Biochemist: The target is a UpxY family transcription antiterminator from an unclassified Chitinophaga, possibly just one domain: MSHVCQLEKKWFVLFTKPRYEKKIAQEISLMDYEHYLPLRTTLRKWSDRTKRIQEPLFPNYLFVKISMQEKYKVLSADGVVKFVSFAGRPVPISEMEIVKIKRIESADHDIAVERFSSIGEKVKVTEGIFAGLEGELIRAPQGSRLLIKLHMINYAISVEMHTSHVQKIV

The starting design is a 65-residue minibinder: QEEEEMYEEALTFKENMTAMLRFAAEELGLEISEEKLREEAIEDAREYFPGNEEAFEIFLELLEQ

Predicted structure:
Amino acid sequence: MSHVCQLEKKWFVLFTKPRYEKKIAQEISLMDYEHYLPLRTTLRKWSDRTKRIQEPLFPNYLFVKISMQEKYKVLSADGVVKFVSFAGRPVPISEMEIVKIKRIESADHDIAVERFSSIGEKVKVTEGIFAGLEGELIRAPQGSRLLIKLHMINYAISVEMHTSHVQKIV
Amino acid sequence: QEEEEMYEEALTFKENMTAMLRFAAEELGLEISEEKLREEAIEDAREYFPGNEEAFEIFLELLEQ
């Protein structure tokens, strides 16, 4: 492995202890490393009221952009379990995948989390913040919803989608 | 109630972990066998459930399904 490859910064995924995601993000920020913790807003019952809580979109996971030389400093943060790996090899995440997740996060108030098993018409989004993404359109009397599969975890995000903003594929 | 919540958390955790591991193997261009995937998931889950053998046993049962 060349010395230059060790200096190249790439996105990796951290596997974390439960509810440590935000604390780890703060620690990595203090190290001046680029990181990304996607969040969603959830409504929680609190006594006699509903409270808005921001929680990780990917519980137990956090993205960091580092070189391999910085690996052990990141592992020193309290609550980091390991880099997501397979066969001992940390998985690099493409910039395109990170951009896709950021676009999904930006629609926070329109997102519902569902188990991925719905059957709908395969479409590609042509307009709006999800333009270029593919998913399954589910038609309903009160409005159509786009189901976007998150391949990194086993569930989907549904968002309101006007049928004029999608194009059928397959 | 508390027991149902623990089961649902373990199920969600197991499903998300196995999906992430499949994603990782695919991104690395590695072959995915169910046996290897199970081995990787068990190893990672041991580090996740320290001191909670009940939750870990639920995870193991769900993984075999």

Where do they meet?

Structural biologist: The binder's first two helices cover a largely hydrophobic surface that includes the target's F15, Y61, V84, F86, V91 and M152, with positively charged K82, R89 and R115 around it. All structures and binding verdicts here come from predictions, not measurements. Each mutant is compared with the reference, the best design so far, initially the starting one.

Biochemist: What do E15D, A24S and L28V do in helix 1?

Structural biologist: They are predicted to diminish binding sharply. D15 keeps the salt bridge to the target's R115, and S24 still meets target V91. But where L28 lies against target R89 and V91, the shorter valine only grazes V91 and P92. Lost hydrophobic coverage may contribute.

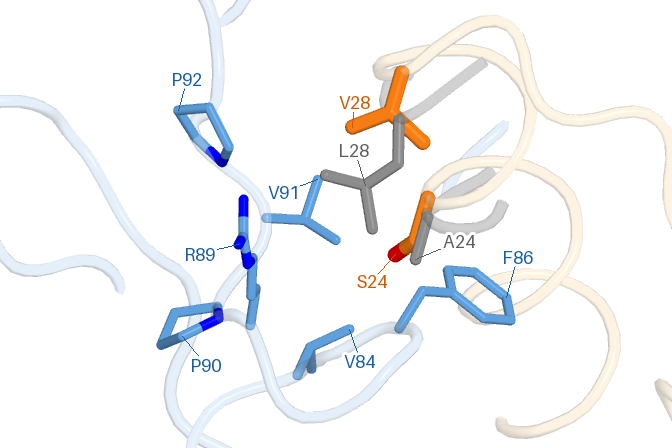
Binder L28V and A24S near target F86, R89 and V91, with old side chains gray, new ones orange and target residues blue. These views use one predicted model apiece and draw its polar contacts as dashes; only those that persist from model to model count as bonds in the text.

Biochemist: And N16W and A19S in helix 1, with Y48S in helix 2?

Structural biologist: This is expected to be a much weaker binder. W16 and S19 find target F116 and H151, but N16's hydrogen bond to the target's N154 backbone goes. Little S48 also gives up the tyrosine's contacts with target F15, P18 and N60.

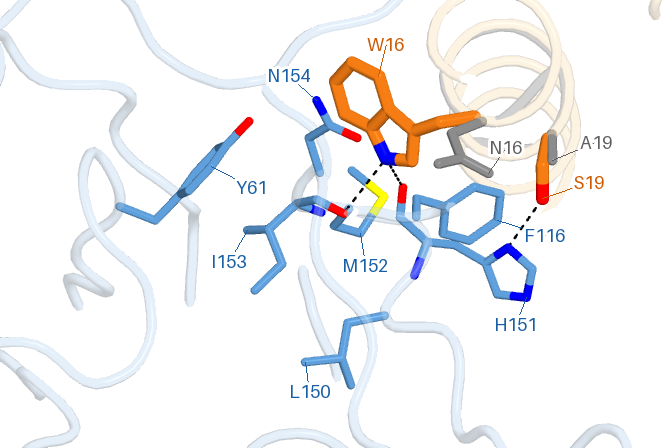
Binder N16W and A19S near target F116, H151 and N154, with the old binder laid onto the new pose.

Biochemist: How about N16V, with L37Y and D44E in helix 2?

Structural biologist: The combination is computed to be very unfavorable. No reliable pose emerges, so I can only reason from the old contacts. Valine cannot hydrogen-bond through its side chain, E44 lengthens the acid pairing with target K82, and Y37 adds bulk near target F86.

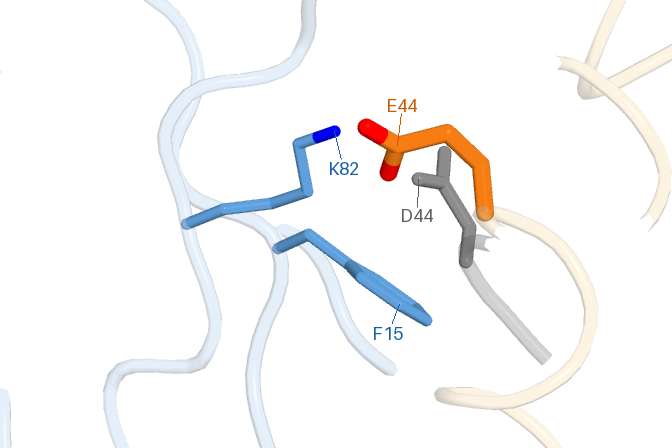
Binder D44E near target F15 and K82, laid onto the earlier design's pose.

Biochemist: What about F23L, K36V and D44Y?

Structural biologist: Binding is predicted to diminish greatly, and the placement is uncertain. The mutations remove a ring from beside target I93 and M152, shorten a side chain reaching target F86 and A87, and put a bulky ring by target K82. Their effects cannot be separated.

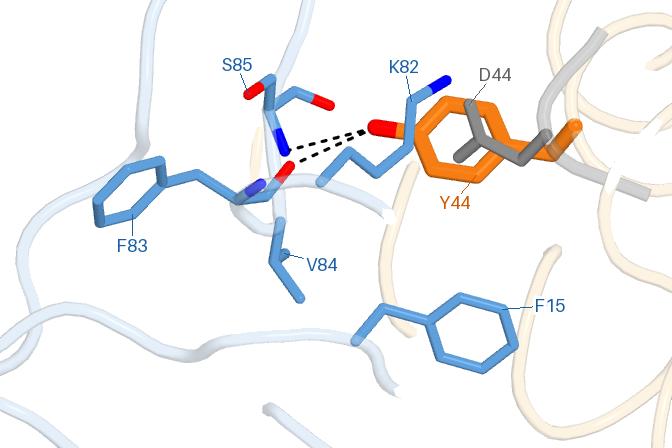
Binder D44Y near target F15, K82 and V84.

Biochemist: Suppose we make F23H, A24F and E40D.

Structural biologist: Expect a far weaker binder, with no dependable model of the complex. Histidine brings polarity to the target's I93 and M152, phenylalanine may crowd target V91, and aspartate may fall short of E40's hydrogen bond to the target's A87 backbone.

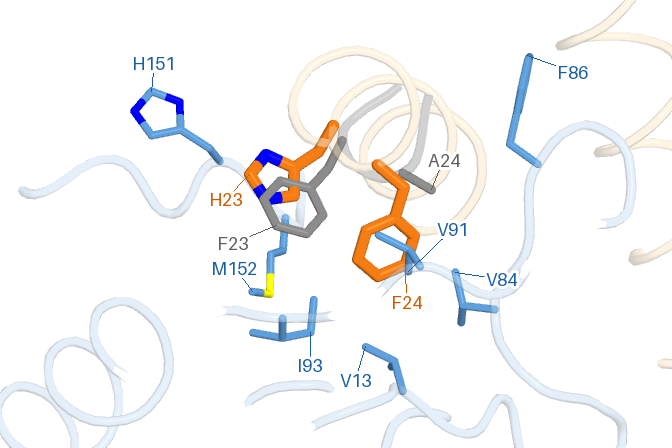
Binder A24F and F23H near target V91, I93 and M152, laid onto the earlier design's pose.

Biochemist: And M20I, L21H and Y48T?

Structural biologist: These are computed to be strongly unfavorable, leaving the pose unresolved. Flexible M20, midway along helix 1, fits against target Y61, V84 and M152, which branched isoleucine may do less well. H21 puts polarity beside target F86, and T48 removes the ring from target F15.

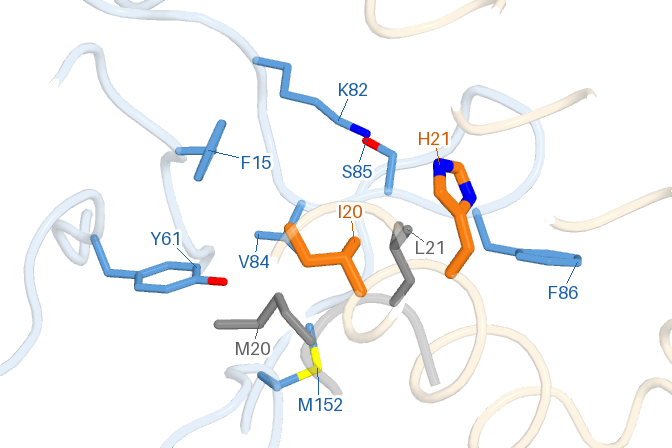
Binder M20I and L21H near target Y61, V84, F86 and M152.

Biochemist: What happens with M20N, L28H and F56Y?

Structural biologist: They are predicted to diminish binding severely, without a trustworthy pose. N20 and H28 make hydrophobic contacts more polar, at target V84 and V91 respectively. F56, in helix 3, has no consistent contact with the target to lose.

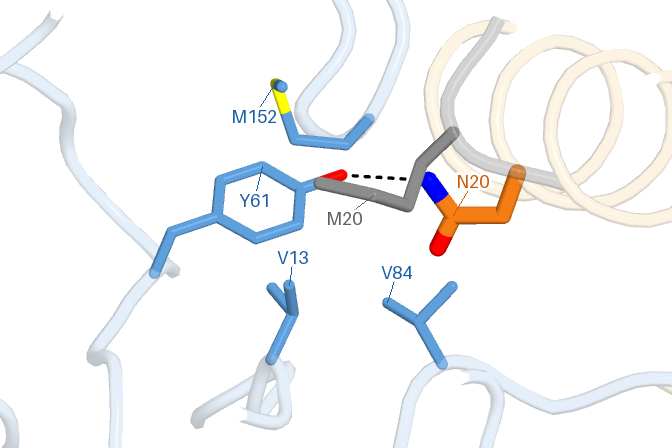
Binder M20N near target Y61, V84 and M152.

Biochemist: How do N16T, F23Y and D44E fare?

Structural biologist: The mutant is expected to be much weaker, and its docking is unclear. Threonine might not reproduce N16's hydrogen bond to target N154. The other mutations keep the ring by target M152 and the charge by target K82, so the old contacts explain little.

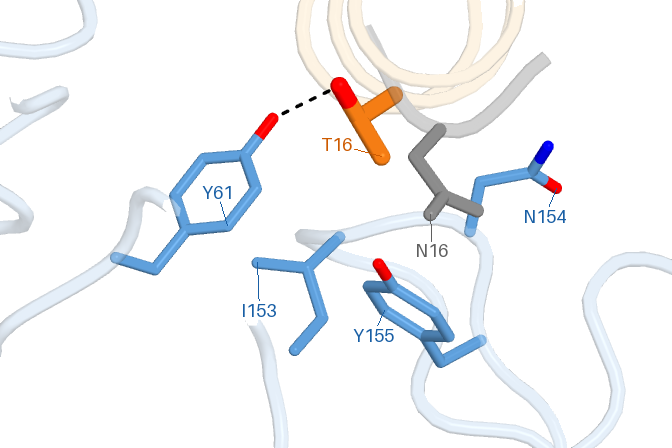
Binder N16T near target I153, N154 and Y155.

Biochemist: And N16W, L28W and Y48L?

Structural biologist: That set is computed to be highly unfavorable, with no settled binding mode. The tryptophans may be too large beside target N154 and V91, while leucine lacks the ring and hydroxyl that Y48 offers target F15 and N60.

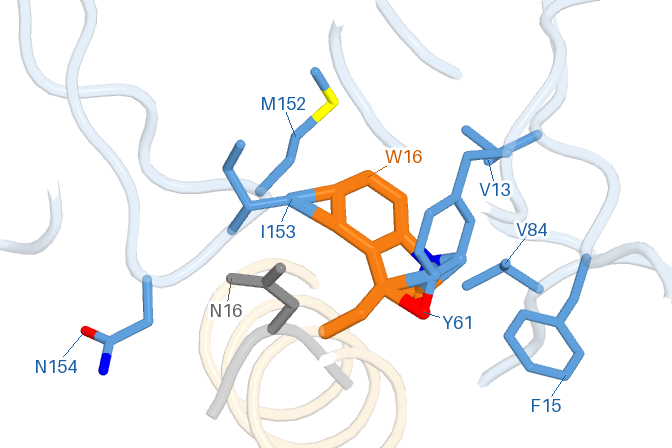
Binder N16W near target Y61, I153 and N154.

Biochemist: What about F13V and A25V in helix 1, plus D44P?

Structural biologist: Predicted binding is greatly diminished, and no pose is convincing. Position 13 loses its ring against target F15, and position 25 grows against target F86. Proline, lacking a backbone NH, probably disturbs helix 2.

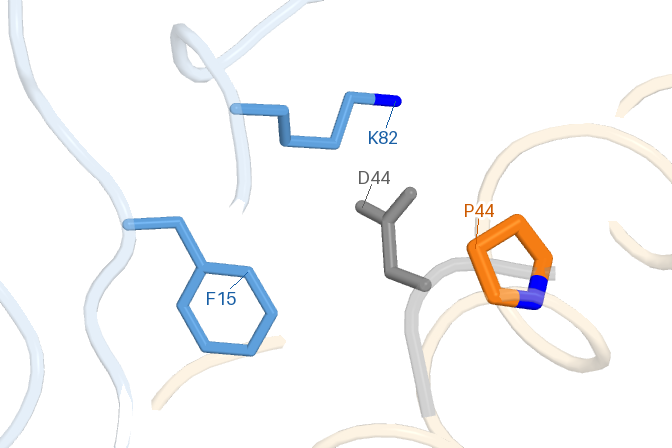
Binder D44P near target F15 and K82, laid onto the earlier design's pose.

Biochemist: Take E15S, E40V and D44N.

Structural biologist: Together they are computed to be very unfavorable, and the complex is poorly defined. They remove the acids pairing with target R115 and K82, along with E40's hydrogen bond to target A87. Losing so much negative charge may suit this basic rim poorly.

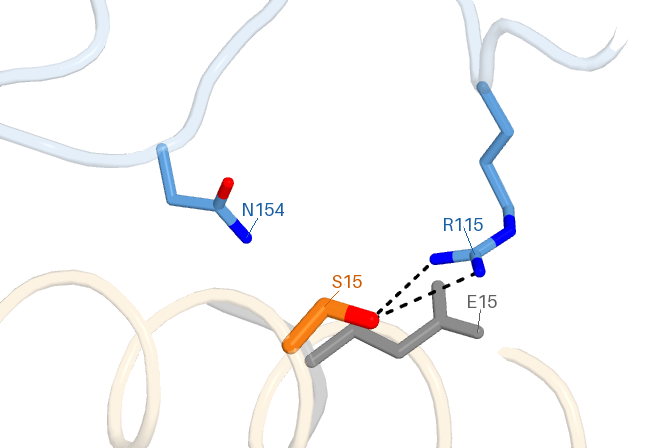
Binder E15S near target R115 and N154.

Biochemist: What of T12R and N16D in helix 1, with E47K in helix 2?

Structural biologist: They are predicted to boost binding, and this becomes the reference. D16 gains a salt bridge to target R115 while still hydrogen-bonding to target N154. K47 touches target V81, as the glutamate does. R12, at a position previously without regular contact, brings a like charge near R115. The salt bridge is a plausible cause, but no mutant isolates it.

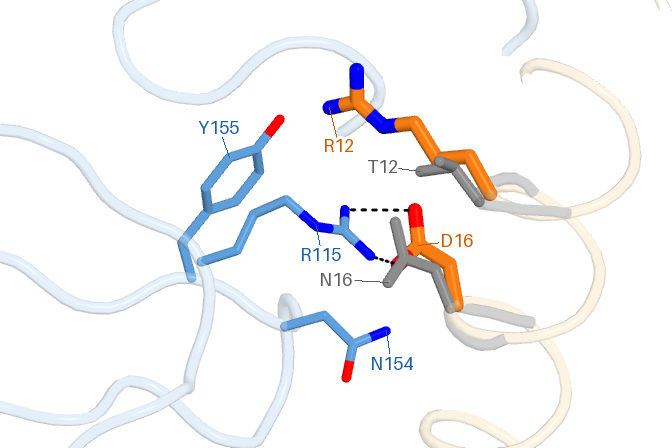
Binder N16D and T12R near target R115 and N154, with the old binder laid onto the new pose.

Biochemist: From there, what do E15N, D16E and E40D do?

Structural biologist: They give what is expected to be a far weaker binder, of uncertain pose. E15 now only brushes target R115, whereas D16 pairs with it and E40 pairs with target K82. Both swaps between acids preserve charge, so reach may matter.

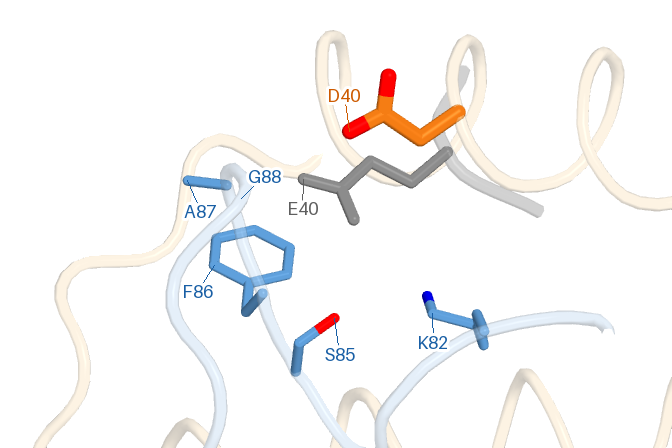
Binder E40D near target K82, F86 and A87, laid onto the earlier design's pose.

Biochemist: And M17Q, M20H and F23Y, all in helix 1?

Structural biologist: These are predicted to diminish binding substantially. Q17 and H20 hydrogen-bond to target K82, and H20 also to target Y61. However, Q17 loses methionine's contact with target F15, and Y23 shifts from target V84 and H151 toward V91 and I93. The new bonds apparently don't compensate.

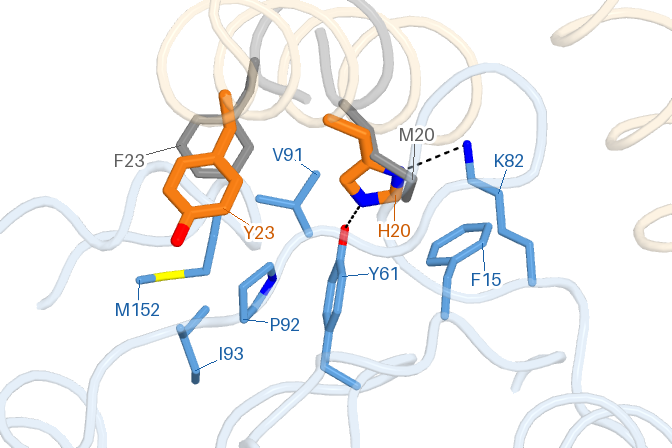
Binder M20H and F23Y near target Y61, K82, I93 and M152.

Biochemist: How about R12T and M20H, with L30E in the loop after helix 1?

Structural biologist: The result is computed to be heavily unfavorable. T12 removes the like charge near target R115, H20 hydrogen-bonds to target Y61, and E30 pairs with target R89. But a charge replaces leucine beside target F86, which may be costly. Binder L21 also leaves F86, and E40 loses its bridge to target K82.

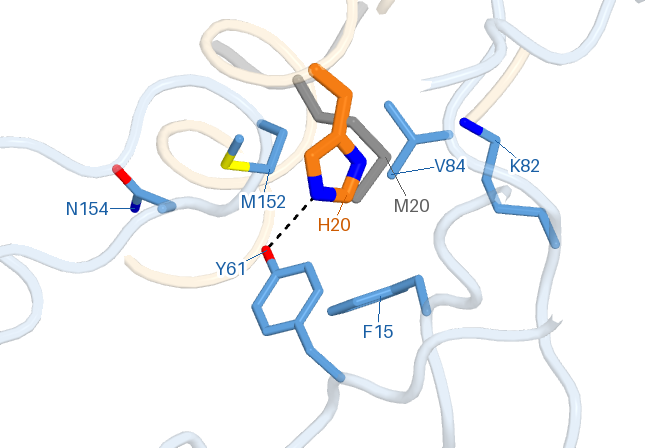
Binder M20H near target F15, Y61 and V84.

Biochemist: What about F23T, E27S and L28E?

Structural biologist: A much weaker binder is expected, with no credible docking. T23 offers target V84, H151 and M152 far less surface than a ring. S27 shortens one neighbor of target V91 and E28 charges another, probably weakening that hydrophobic contact.

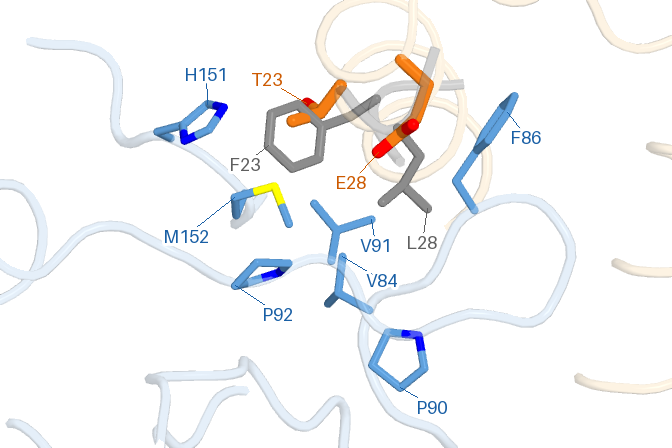
Binder F23T and L28E near target V84, V91 and M152.

Biochemist: And M20F, L28M and K47R?

Structural biologist: They are predicted to diminish binding steeply, and the pose is in doubt. Rigid phenylalanine may fit poorly among target F15, Y61 and V84. The changes by target V91 and V81 are conservative, so the cause is unclear.

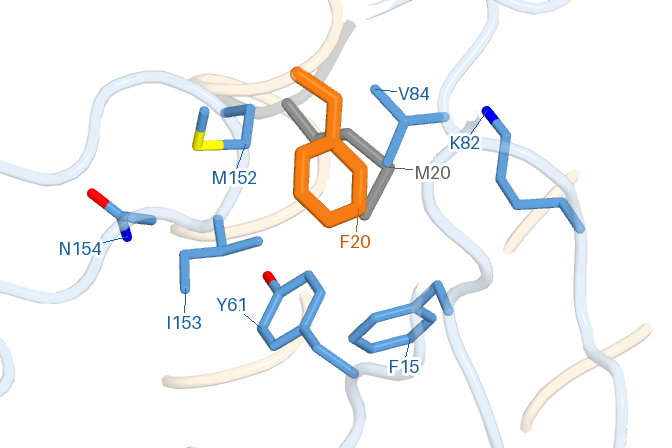
Binder M20F near target F15, Y61 and V84.

Biochemist: What do L21I, F23Y and D44A give?

Structural biologist: This is expected to be a stronger binder, and it becomes the reference. I21 still rests on target F86, now joined by binder I32, and Y23 keeps the contacts with target V84, H151 and M152. A44 surrenders the salt bridge to target K82, so that bridge appears dispensable while E40 supplies one. F23Y also occurs in unfavorable mutants, and no single mutation can take the credit.

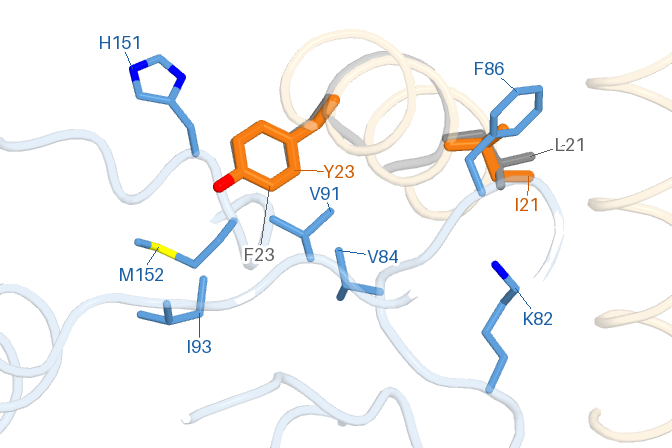
Binder F23Y and L21I near target V84, F86, H151 and M152.

Biochemist: And M20H and E27F, with P50E in the loop after helix 2?

Structural biologist: Predicted binding is essentially unchanged, so the reference stays. H20 hydrogen-bonds to target Y61 but loses methionine's contacts with target F15 and K82. F27 extends from target V91 to P92, and E50 turns proline's contact with target K17 into a salt bridge. Gains and losses may cancel, and histidine at 20 seems tolerable in this setting.

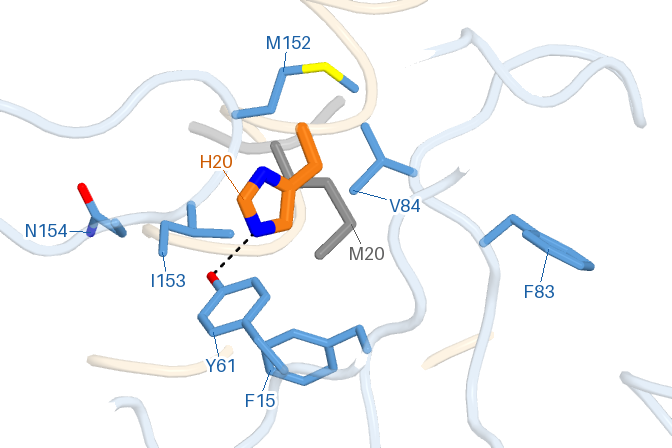
Binder M20H near target F15, Y61 and V84.

Biochemist: Which design is best overall?

Structural biologist: The one carrying T12R, N16D, L21I, F23Y, D44A and E47K, expected to be a far stronger binder than the start, with a confidently modelled interface: QEEEEMYEEALRFKEDMTAMIRYAAEELGLEISEEKLREEAIEAARKYFPGNEEAFEIFLELLEQ

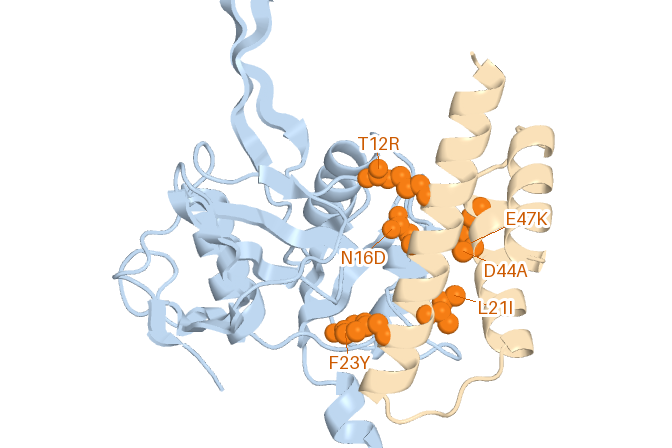
The final complex, with the target pale blue, the binder pale orange and side chains that differ from the start as orange spheres.

Biochemist: So what does this target want from a binder?

Structural biologist: The predictions favor hydrophobic coverage with well-placed acids at its edges. Binder F13, M17, M20 and Y48 surround target F15. An aromatic ring at 23 covers target V84, H151 and M152. Binder I21, L30, I32 and small alanines at 24 and 25 gather around target F86, while L28 reaches target V91. Aspartate at 16 engages target R115 and N154, and glutamate at 40 engages target K82 and the A87 backbone. Position 44 can be alanine.

Since the mutations come in groups, the cautions are inferences. The predictions argue against shrinking 23 or 48, enlarging 24 or 25, replacing leucine at 28 or 30, changing the length of the acids at 16 and 40, or putting proline in helix 2. Extra polar bonds alone do not ensure better predicted binding, particularly when they cost hydrophobic contact.